The starting design is a 126-residue nanobody, and its target is a DUF6898 family protein from Minwuia, possibly just one domain of it.

Target: MSDVYLEYTVMDDMVRVAAIDEATGTEAILIGPVSAGRKALKQAAIQKLEYVLAKQAKAARSDTPRPGYWA

Starting nanobody: QVQLVESGGGLVQAGDSLRLSCAASGRTFSRYFMGWFRQALGKEREFVAVITSSGRSTYYTDSVKGRFTISRDNAKNTVYLQMNSLKPEDTAVYYCARFSSGIIDLDNPGADVDYWGQGTQVTVSS

Co-folded model of the target and the binder:
């Protein structure tokens, strides 16, 4: 996995967390209570991002032309 | 066991307002984020709004922002959705939802719901 950035937006008793994959710009966005704590929010956001990237990798293998099979 | 019962749906004209209510059973209502989803005929259920357990913070899907307001009254175990400037595309069955305690995945927020209401129909004619 490439470098991952975390963006937090705190609203009174709610926090929005975005985990962003530097290489692809793919984002995973979660919200949760402030009381959940920064560590739990970070872990959940990173886990979600990993899921999304894995799903994208499967789709890309299906749709990507292979260089060795040029017509 | 938690039960969520929606009310306030109906047939209205474009530009009208409606207020939905959701009565929740149980003594732990004030500890949970609550929300509204909707499902139009032939479409997947989609997120509309969420409100924190205290009622102080809210979040909305883009298509309703500025027109809909979620609120709650913890003394009455009730969640509300005030829907203003209604459009035909707002036509759907509206569901009250209680989120499991913790974190909500905004790409799939229905996965974080532990109790659903039975739904109330809102129909907006042009």
């Amino acid at each position: 996995m490439s470098d991952v950035y975390l963006e937090y937006t705190v609203m009174d008793d709610m926090v929005r967390v975005a985990a962003i994959d530097e290489a692809t710009g793919t984002e995973a966005i979660l919200i949760g209570p402030v009381s959940a704590g920064r560590k739990a929010l970070k872990q959940a956001a990173i886990q979600k991002l990993e899921y999304v990237l894995a799903k994208q990798a499967k789709a890309a293998r299906s749709d990507t032309p292979r260089p060795g099979y040029w017509a | 066991q938690v039960q969520l019962v929606e009310s306030g749906g109906g047939l209205v004209q474009a530009g009208d307002s409606l207020r939905l209510s959701c009565a929740a059973s149980g003594r732990t209502f004030s500890r949970y984020f609550m929300g509204w989803f909707r499902q139009a005929l032939g479409k997947e259920r989609e997120f509309v709004a969420v409100i924190t357990s205290s009622g102080r913070s809210t979040y909305y899907t883009d298509s309703v922002k500025g027109r809909f307001t979620i609120s709650r009254d913890n003394a009455k175990n009730t969640v509300y959705l005030q829907m203003n400037s209604l459009k035909p595309e707002d036509t759907a069955v509206y569901y009250c939802a209680r989120f499991s305690s913790g974190i909500i995945d905004l790409d799939n927020p229905g996965a974080d719901v532990d109790y659903w209401g039975q739904g109330t129909q809102v129909t907006v004619s042009s």

Residues are numbered sequentially along each chain, without an antibody numbering scheme. The nanobody's CDR2 loop sits against the target's Asp12, Asp13 and Met14, and CDR1 touches Gly32 and Pro33. CDR3 pairs with the target strand at Ile29 and Ile31 and reaches a helix bearing Leu41, Ala44 and Lys48. Every structure and effect on binding here is computed, a judgment from a modelled interface and not a measurement. All replacements are in the nanobody.

## Position 104

Ile104 in CDR3 rests against the target's Ile31, and their backbones share a hydrogen bond. Does Ile104 to Thr weaken or strengthen predicted binding?

It weakens it greatly, and the starting design remains the current lead. The variant has no reliable modelled placement. Threonine is smaller and more polar, so it probably gives the paired strands less hydrophobic support.

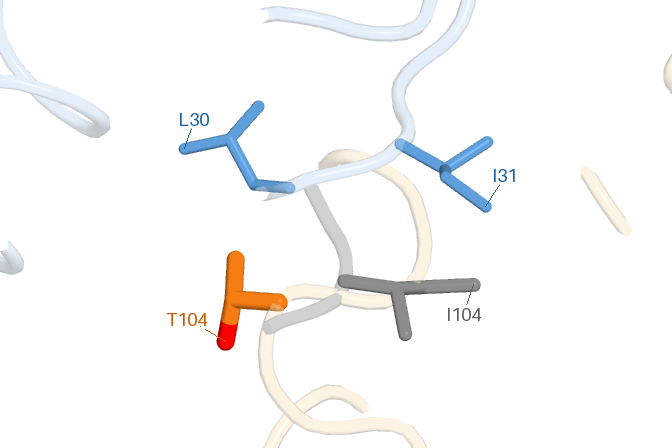
Ile104 to Thr beside the target's Leu30 and Ile31, with the old side chain gray, the new one orange and target residues blue. Only one of the repeated predictions is pictured each time, with dashes for its possible hydrogen bonds; the text goes by what most predictions agree on, which may be fewer bonds.

## Position 33

Phe33 in CDR1 lies against the target's Gly32 and Pro33. Would you expect Phe33 to Trp to improve, impair or maintain binding?

It likely improves it a great deal, and this variant becomes the current lead. Tryptophan keeps both contacts and adds the target's Met14 and Ile31. Its larger ring seems to bridge two hydrophobic strand surfaces that phenylalanine cannot span.

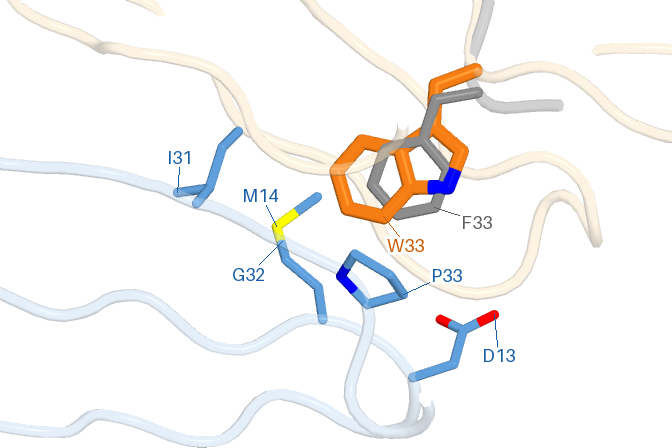
Phe33 to Trp with the target's Met14, Ile31, Gly32 and Pro33.

## Position 31

Arg31 in CDR1 has no consistent contact with the target. True or false: the Arg31 to Asp variant is predicted to bind less tightly than the current lead?

False; predicted binding is roughly equal, and Arg31 stays. Aspartate finds no partner either, which probably explains why reversing the charge matters so little.

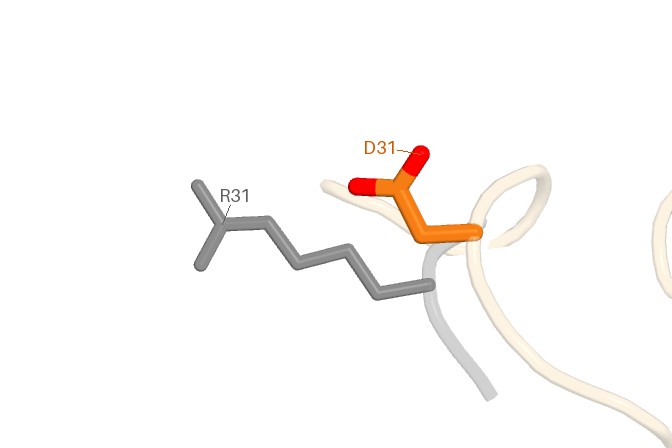
Arg31 to Asp, with no target residue near enough to draw.

## Positions 33 and 105

Trp33 covers the target's Met14 and Ile31 through Pro33, while Asp105 in CDR3 touches the target's Leu30 and forms a salt bridge with Lys48. Do Trp33 to Leu and Asp105 to Glu together weaken or strengthen modelled binding?

They weaken it severely, and neither is kept. No dependable bound arrangement emerges. Leucine lacks the broad ring and glutamate holds its charge farther out, but we cannot separate their effects.

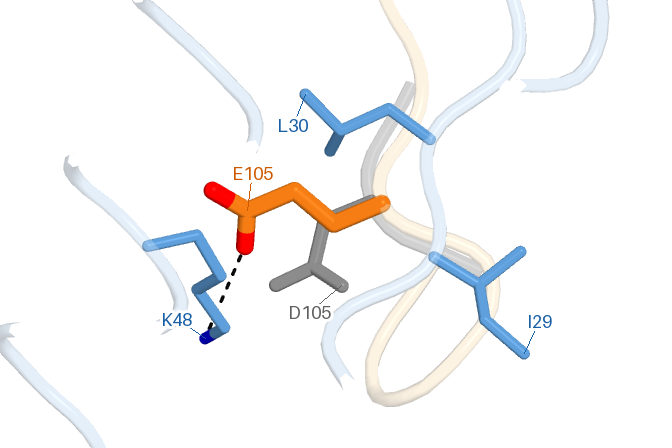
Asp105 to Glu near the target's Ile29, Leu30 and Lys48.

## Positions 103 and 105

In the current lead, Ile103 in CDR3 contacts the target's Leu30 and Leu41, and Asp105 still meets Leu30 and Lys48. Should Ile103 to Met with Asp105 to Gly improve, impair or maintain binding?

The pair likely improves it, and both are carried forward. Methionine extends its contacts to the target's Ala40 and Ala44, while glycine only grazes the surface. The nanobody's Asp112 takes over the salt bridge to Lys48, and its Asp107 meets the target's Val52. Longer hydrophobic reach and a more flexible loop could each contribute.

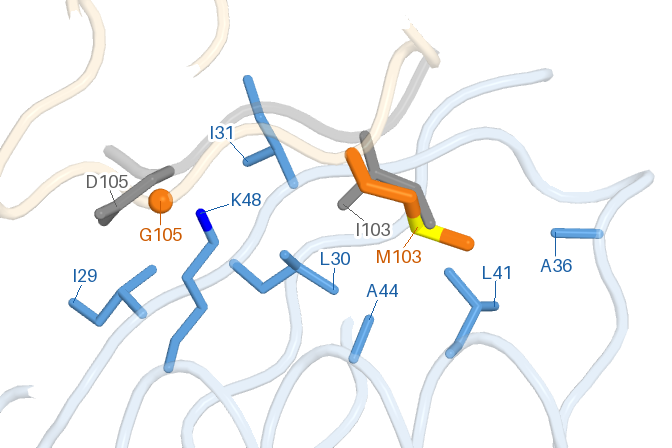
Ile103 to Met and Asp105 to Gly with the target's Leu30, Leu41, Ala44 and Lys48.

## Position 105

Gly105 just brushes the target's Ile29, Leu30 and Lys48. Is it true that Gly105 to Trp gives looser modelled binding than the current lead?

True, so glycine stays. Tryptophan does settle against the target's Leu30, Ala44, Ala45 and Lys48. However, the nanobody's Ile104 loses its packing against the target's Ile31, and Asp107 leaves the target's Val52, replacing Asp112 as the partner of Lys48. The bulky ring apparently gains its contacts by displacing the rest of the loop.

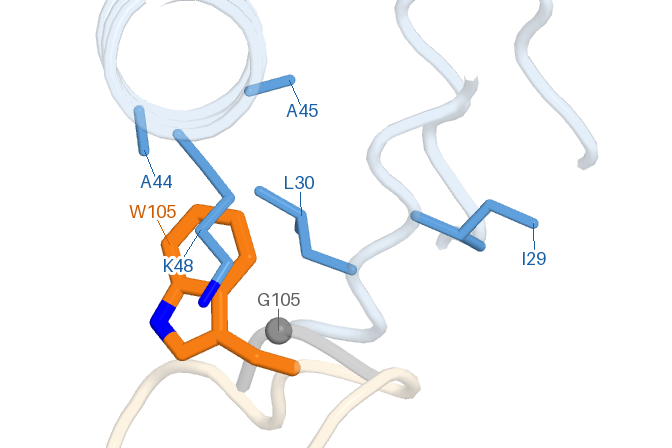
Gly105 to Trp with the target's Leu30, Ala44, Ala45 and Lys48.

## Positions 56 and 106

Arg56 in CDR2 forms salt bridges with the target's Asp12 and Asp13. Leu106 in CDR3 bonds backbone to backbone with the target's Ile29 and touches Ile29 and Ile31. Do Arg56 to Lys and Leu106 to Phe weaken or strengthen predicted binding?

They weaken it sharply, and both are dropped. Phenylalanine preserves leucine's contacts, whereas lysine touches only Asp12 and forms neither salt bridge. Arginine's broad charged tip may suit two neighboring carboxylates better, though the phenylalanine could also carry a cost.

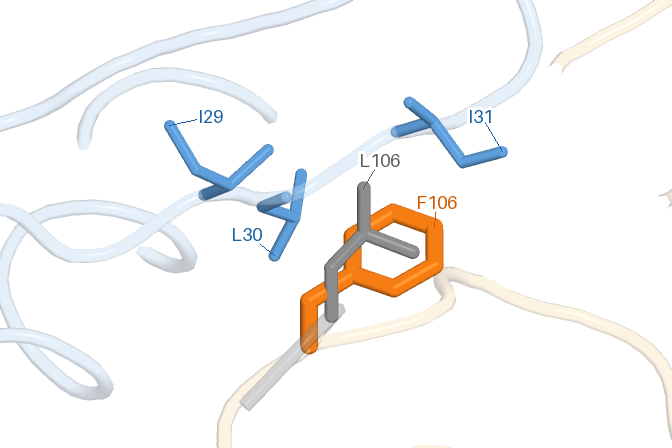
Leu106 to Phe beside the target's Ile29, Leu30 and Ile31.

## Position 112

Asp112 in CDR3 forms a salt bridge with the target's Lys48. Would you estimate that Asp112 to Asn improves, impairs or maintains binding?

It likely maintains it, and the current lead is unchanged. Asparagine has no lasting target contact, but the nanobody's Asp107 now pairs with Lys48. One acid seems able to stand in for the other.

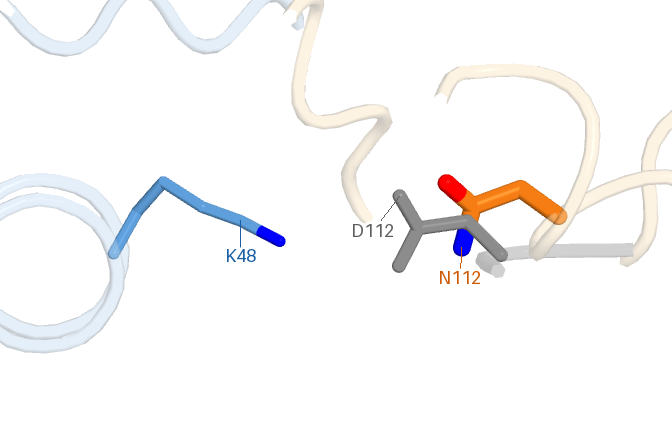
Asp112 to Asn near the target's Lys48.

## Position 57

Ser57 in CDR2 hydrogen bonds to the target's Asp13 and the backbone of Met11 and Asp13, and touches Met14. True or false: Ser57 to Ile lowers predicted affinity?

True, by a large margin, so serine stays. Isoleucine contacts the target's Asp12 and Met14 but makes none of those hydrogen bonds, and the nanobody's Thr52 and Arg56 lose contacts with Asp13. A branched hydrocarbon probably disrupts a polar network that a small hydroxyl fits into.

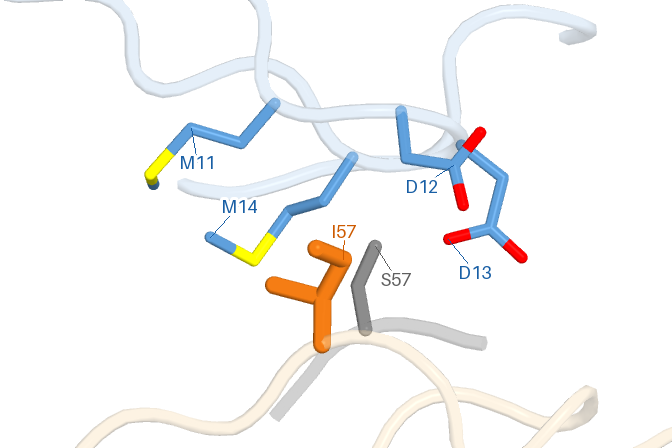
Ser57 to Ile beside the target's Met11 through Met14.

## Positions 54 and 57

Ser54 in CDR2 also hydrogen bonds to the target's Asp13, alongside Ser57 and its bonds to that loop. Do Ser54 to Ala and Ser57 to Lys weaken or strengthen computed binding?

They weaken it greatly, and both serines remain. The variant cannot be placed on the target with confidence. Two hydroxyls vanish at once, and lysine may be too long for the site despite its complementary charge. The share of each replacement is unknown.

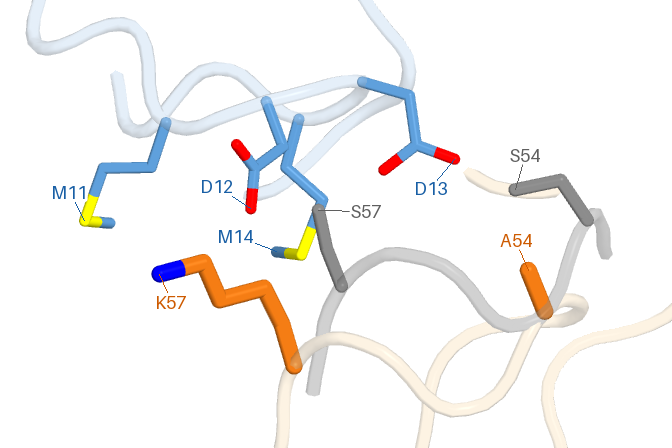
Ser54 to Ala and Ser57 to Lys near the target's Met11 through Met14.

## Positions 56 and 112

Arg56 pairs with the target's Asp12 and Asp13, and Asp112 with its Lys48. Is Arg56 to Lys with Asp112 to Phe expected to improve, impair or maintain binding?

It likely impairs it, and neither is adopted. Lysine again loses both salt bridges. Phenylalanine hardly reaches Lys48, which turns to the nanobody's Asp107. Since removing the charge at 112 was tolerated earlier, suspicion falls on the lysine, although no variant tests it alone.

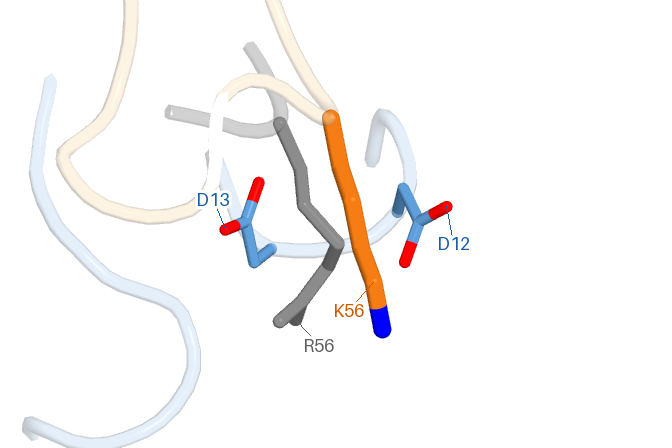
Arg56 to Lys with the target's Asp12 and Asp13.

## Positions 33 and 103

Trp33 spans the target's Met14 and Ile31 through Pro33, and Met103 contacts its Leu30, Ala40, Leu41 and Ala44. Is it true that reverting Trp33 to Phe and Met103 to Ile loosens predicted binding?

True, and greatly, so the current lead holds. Phenylalanine gives up Met14 and Ile31, and isoleucine gives up Ala40, though the nanobody's Ser57 gains a backbone hydrogen bond to the target's Asp13. Reduced hydrophobic coverage is the probable cause, consistent with the earlier effect of tryptophan alone.

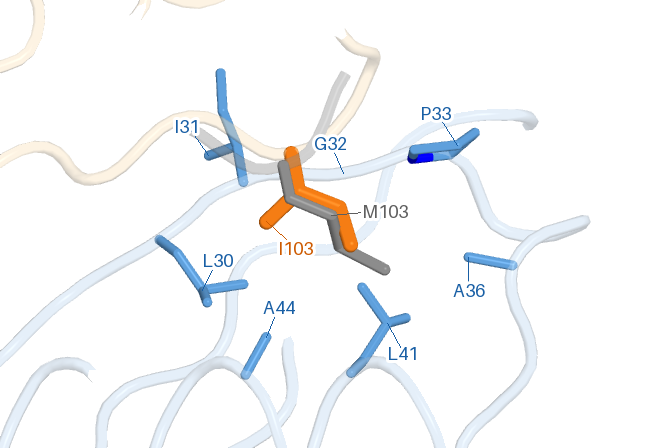
Met103 to Ile with the target's Leu30, Pro33, Leu41 and Ala44.

## Position 31 again

Arg31 still has no regular target partner, though CDR3 has changed since we last tried this position. Does Arg31 to Asp now weaken or strengthen modelled binding?

Neither; it holds steady, and arginine is retained. Aspartate again makes no stable contact, suggesting that this side chain lies outside the interface.

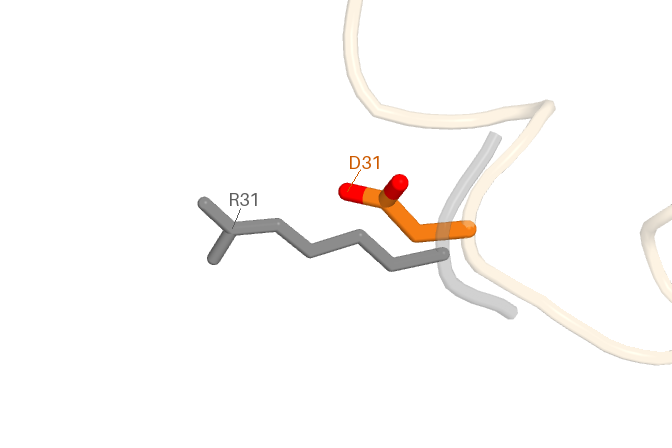
Arg31 to Asp, with no target residue within drawing distance.

## Position 107

Asp107 in CDR3 rests on the target's Val52. Would you expect Asp107 to Gln to improve, impair or maintain binding?

It likely improves it, giving a new current lead. Glutamine keeps Val52, adds the target's Ala28 and hydrogen bonds to the backbone of Ile29. Next door, the nanobody's Asn108 now touches and hydrogen bonds to the target's Tyr51. A longer, neutral amide seems to suit this spot, since it can donate a hydrogen bond where aspartate cannot.

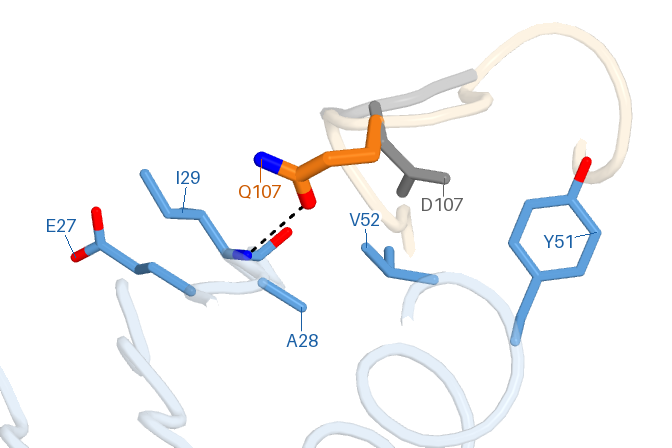
Asp107 to Gln with the target's Ala28, Ile29, Tyr51 and Val52.

## Position 107 again

Gln107 touches the target's Ala28 and Val52 and bonds to the Ile29 backbone. True or false: the Gln107 to Phe variant is predicted to bind less tightly than the current lead?

True, and glutamine stays. The ring lies against the target's Tyr51 and Val52, but the backbone bond disappears, as does Asn108's hold on Tyr51. Aromatic packing apparently fails to repay those lost polar contacts.

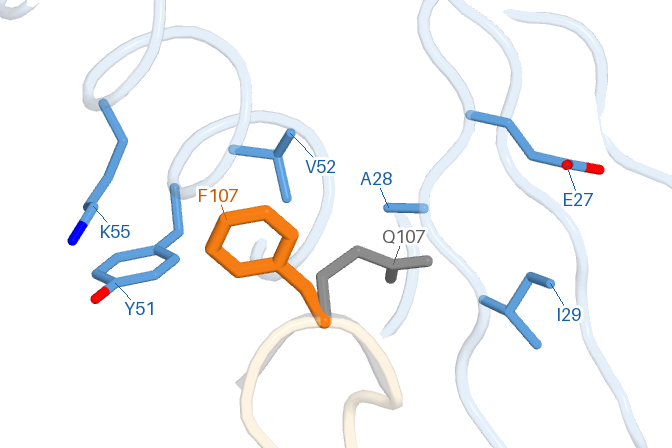
Gln107 to Phe with the target's Ala28, Ile29, Tyr51 and Val52.

## Position 103

Met103 now contacts the target's Leu30, Pro33, Ala40, Leu41 and Ala44. Does Met103 to Val weaken or strengthen predicted binding?

It weakens it drastically, so methionine is kept. Valine touches only the target's Leu30 and Gly32, losing the helix altogether. Being hydrophobic seems insufficient here without the length to reach from strand to helix.

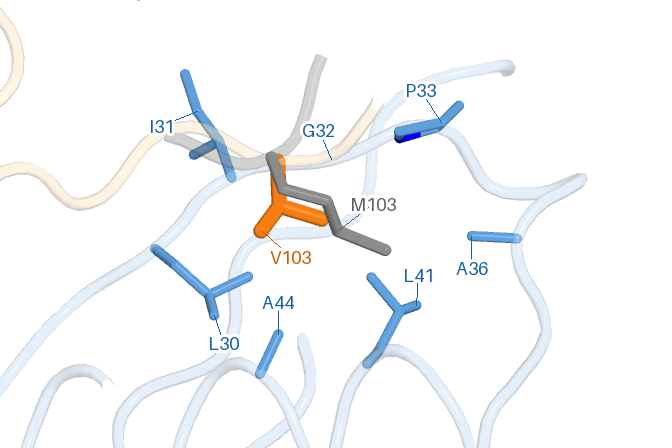
Met103 to Val with the target's Leu30, Gly32, Leu41 and Ala44.

## Position 52

Thr52 in CDR2 hydrogen bonds to the target's Asp13 and sits against Asp13 and Met14. Should Thr52 to Val improve, impair or maintain binding?

It likely impairs it, and threonine remains. Valine scarcely meets either residue. The nanobody's Tyr59 gains contact with the target's Met11, but Arg56 loses packing against Asp12 and Asp13, and Ile104 against Ile31. Valine has nearly threonine's shape, which points to the missing hydroxyl as the cause.

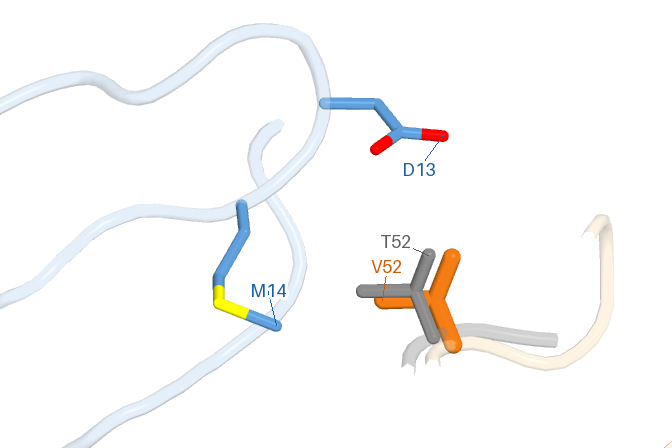
Thr52 to Val beside the target's Asp13 and Met14.

## What this target wants

The best design carries Phe33 to Trp, Ile103 to Met, Asp105 to Gly and Asp107 to Gln. It is predicted to bind far better than the starting design, with a confidently modelled interface.

Final nanobody: QVQLVESGGGLVQAGDSLRLSCAASGRTFSRYWMGWFRQALGKEREFVAVITSSGRSTYYTDSVKGRFTISRDNAKNTVYLQMNSLKPEDTAVYYCARFSSGMIGLQNPGADVDYWGQGTQVTVSS

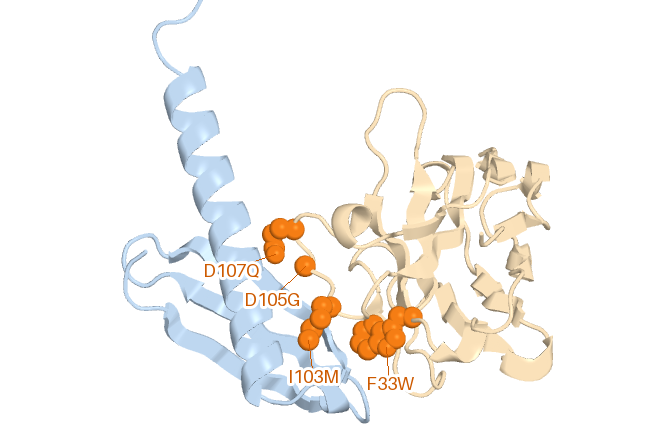
The whole final complex, with the target pale blue, the nanobody pale orange and side chains that differ from the start as orange spheres.

The predictions favor hydrophobic side chains with enough reach at the center: Trp33 across the target's Met14 and Ile31 through Pro33, and Met103 between its strand and helix. The nanobody's Ile104 and Leu106 pair with that strand at Ile31 and Ile29, and glycine fares better than tryptophan at 105.

Around the target's Asp12 and Asp13, they favor the small hydroxyls of Thr52, Ser54 and Ser57, together with Arg56, although the evidence for 54 and 56 comes only from paired replacements. At 107 they favor a neutral amide that bonds to the target's backbone, with Asn108 engaging the target's Tyr51. Charge at nanobody position 31 matters little, as does the acid at 112 while Asp107 can substitute.

They disfavor shorter side chains at 33 and 103, threonine at 104, bulk at 105, an aromatic ring at 107, and trading the CDR2 hydroxyls for hydrocarbon.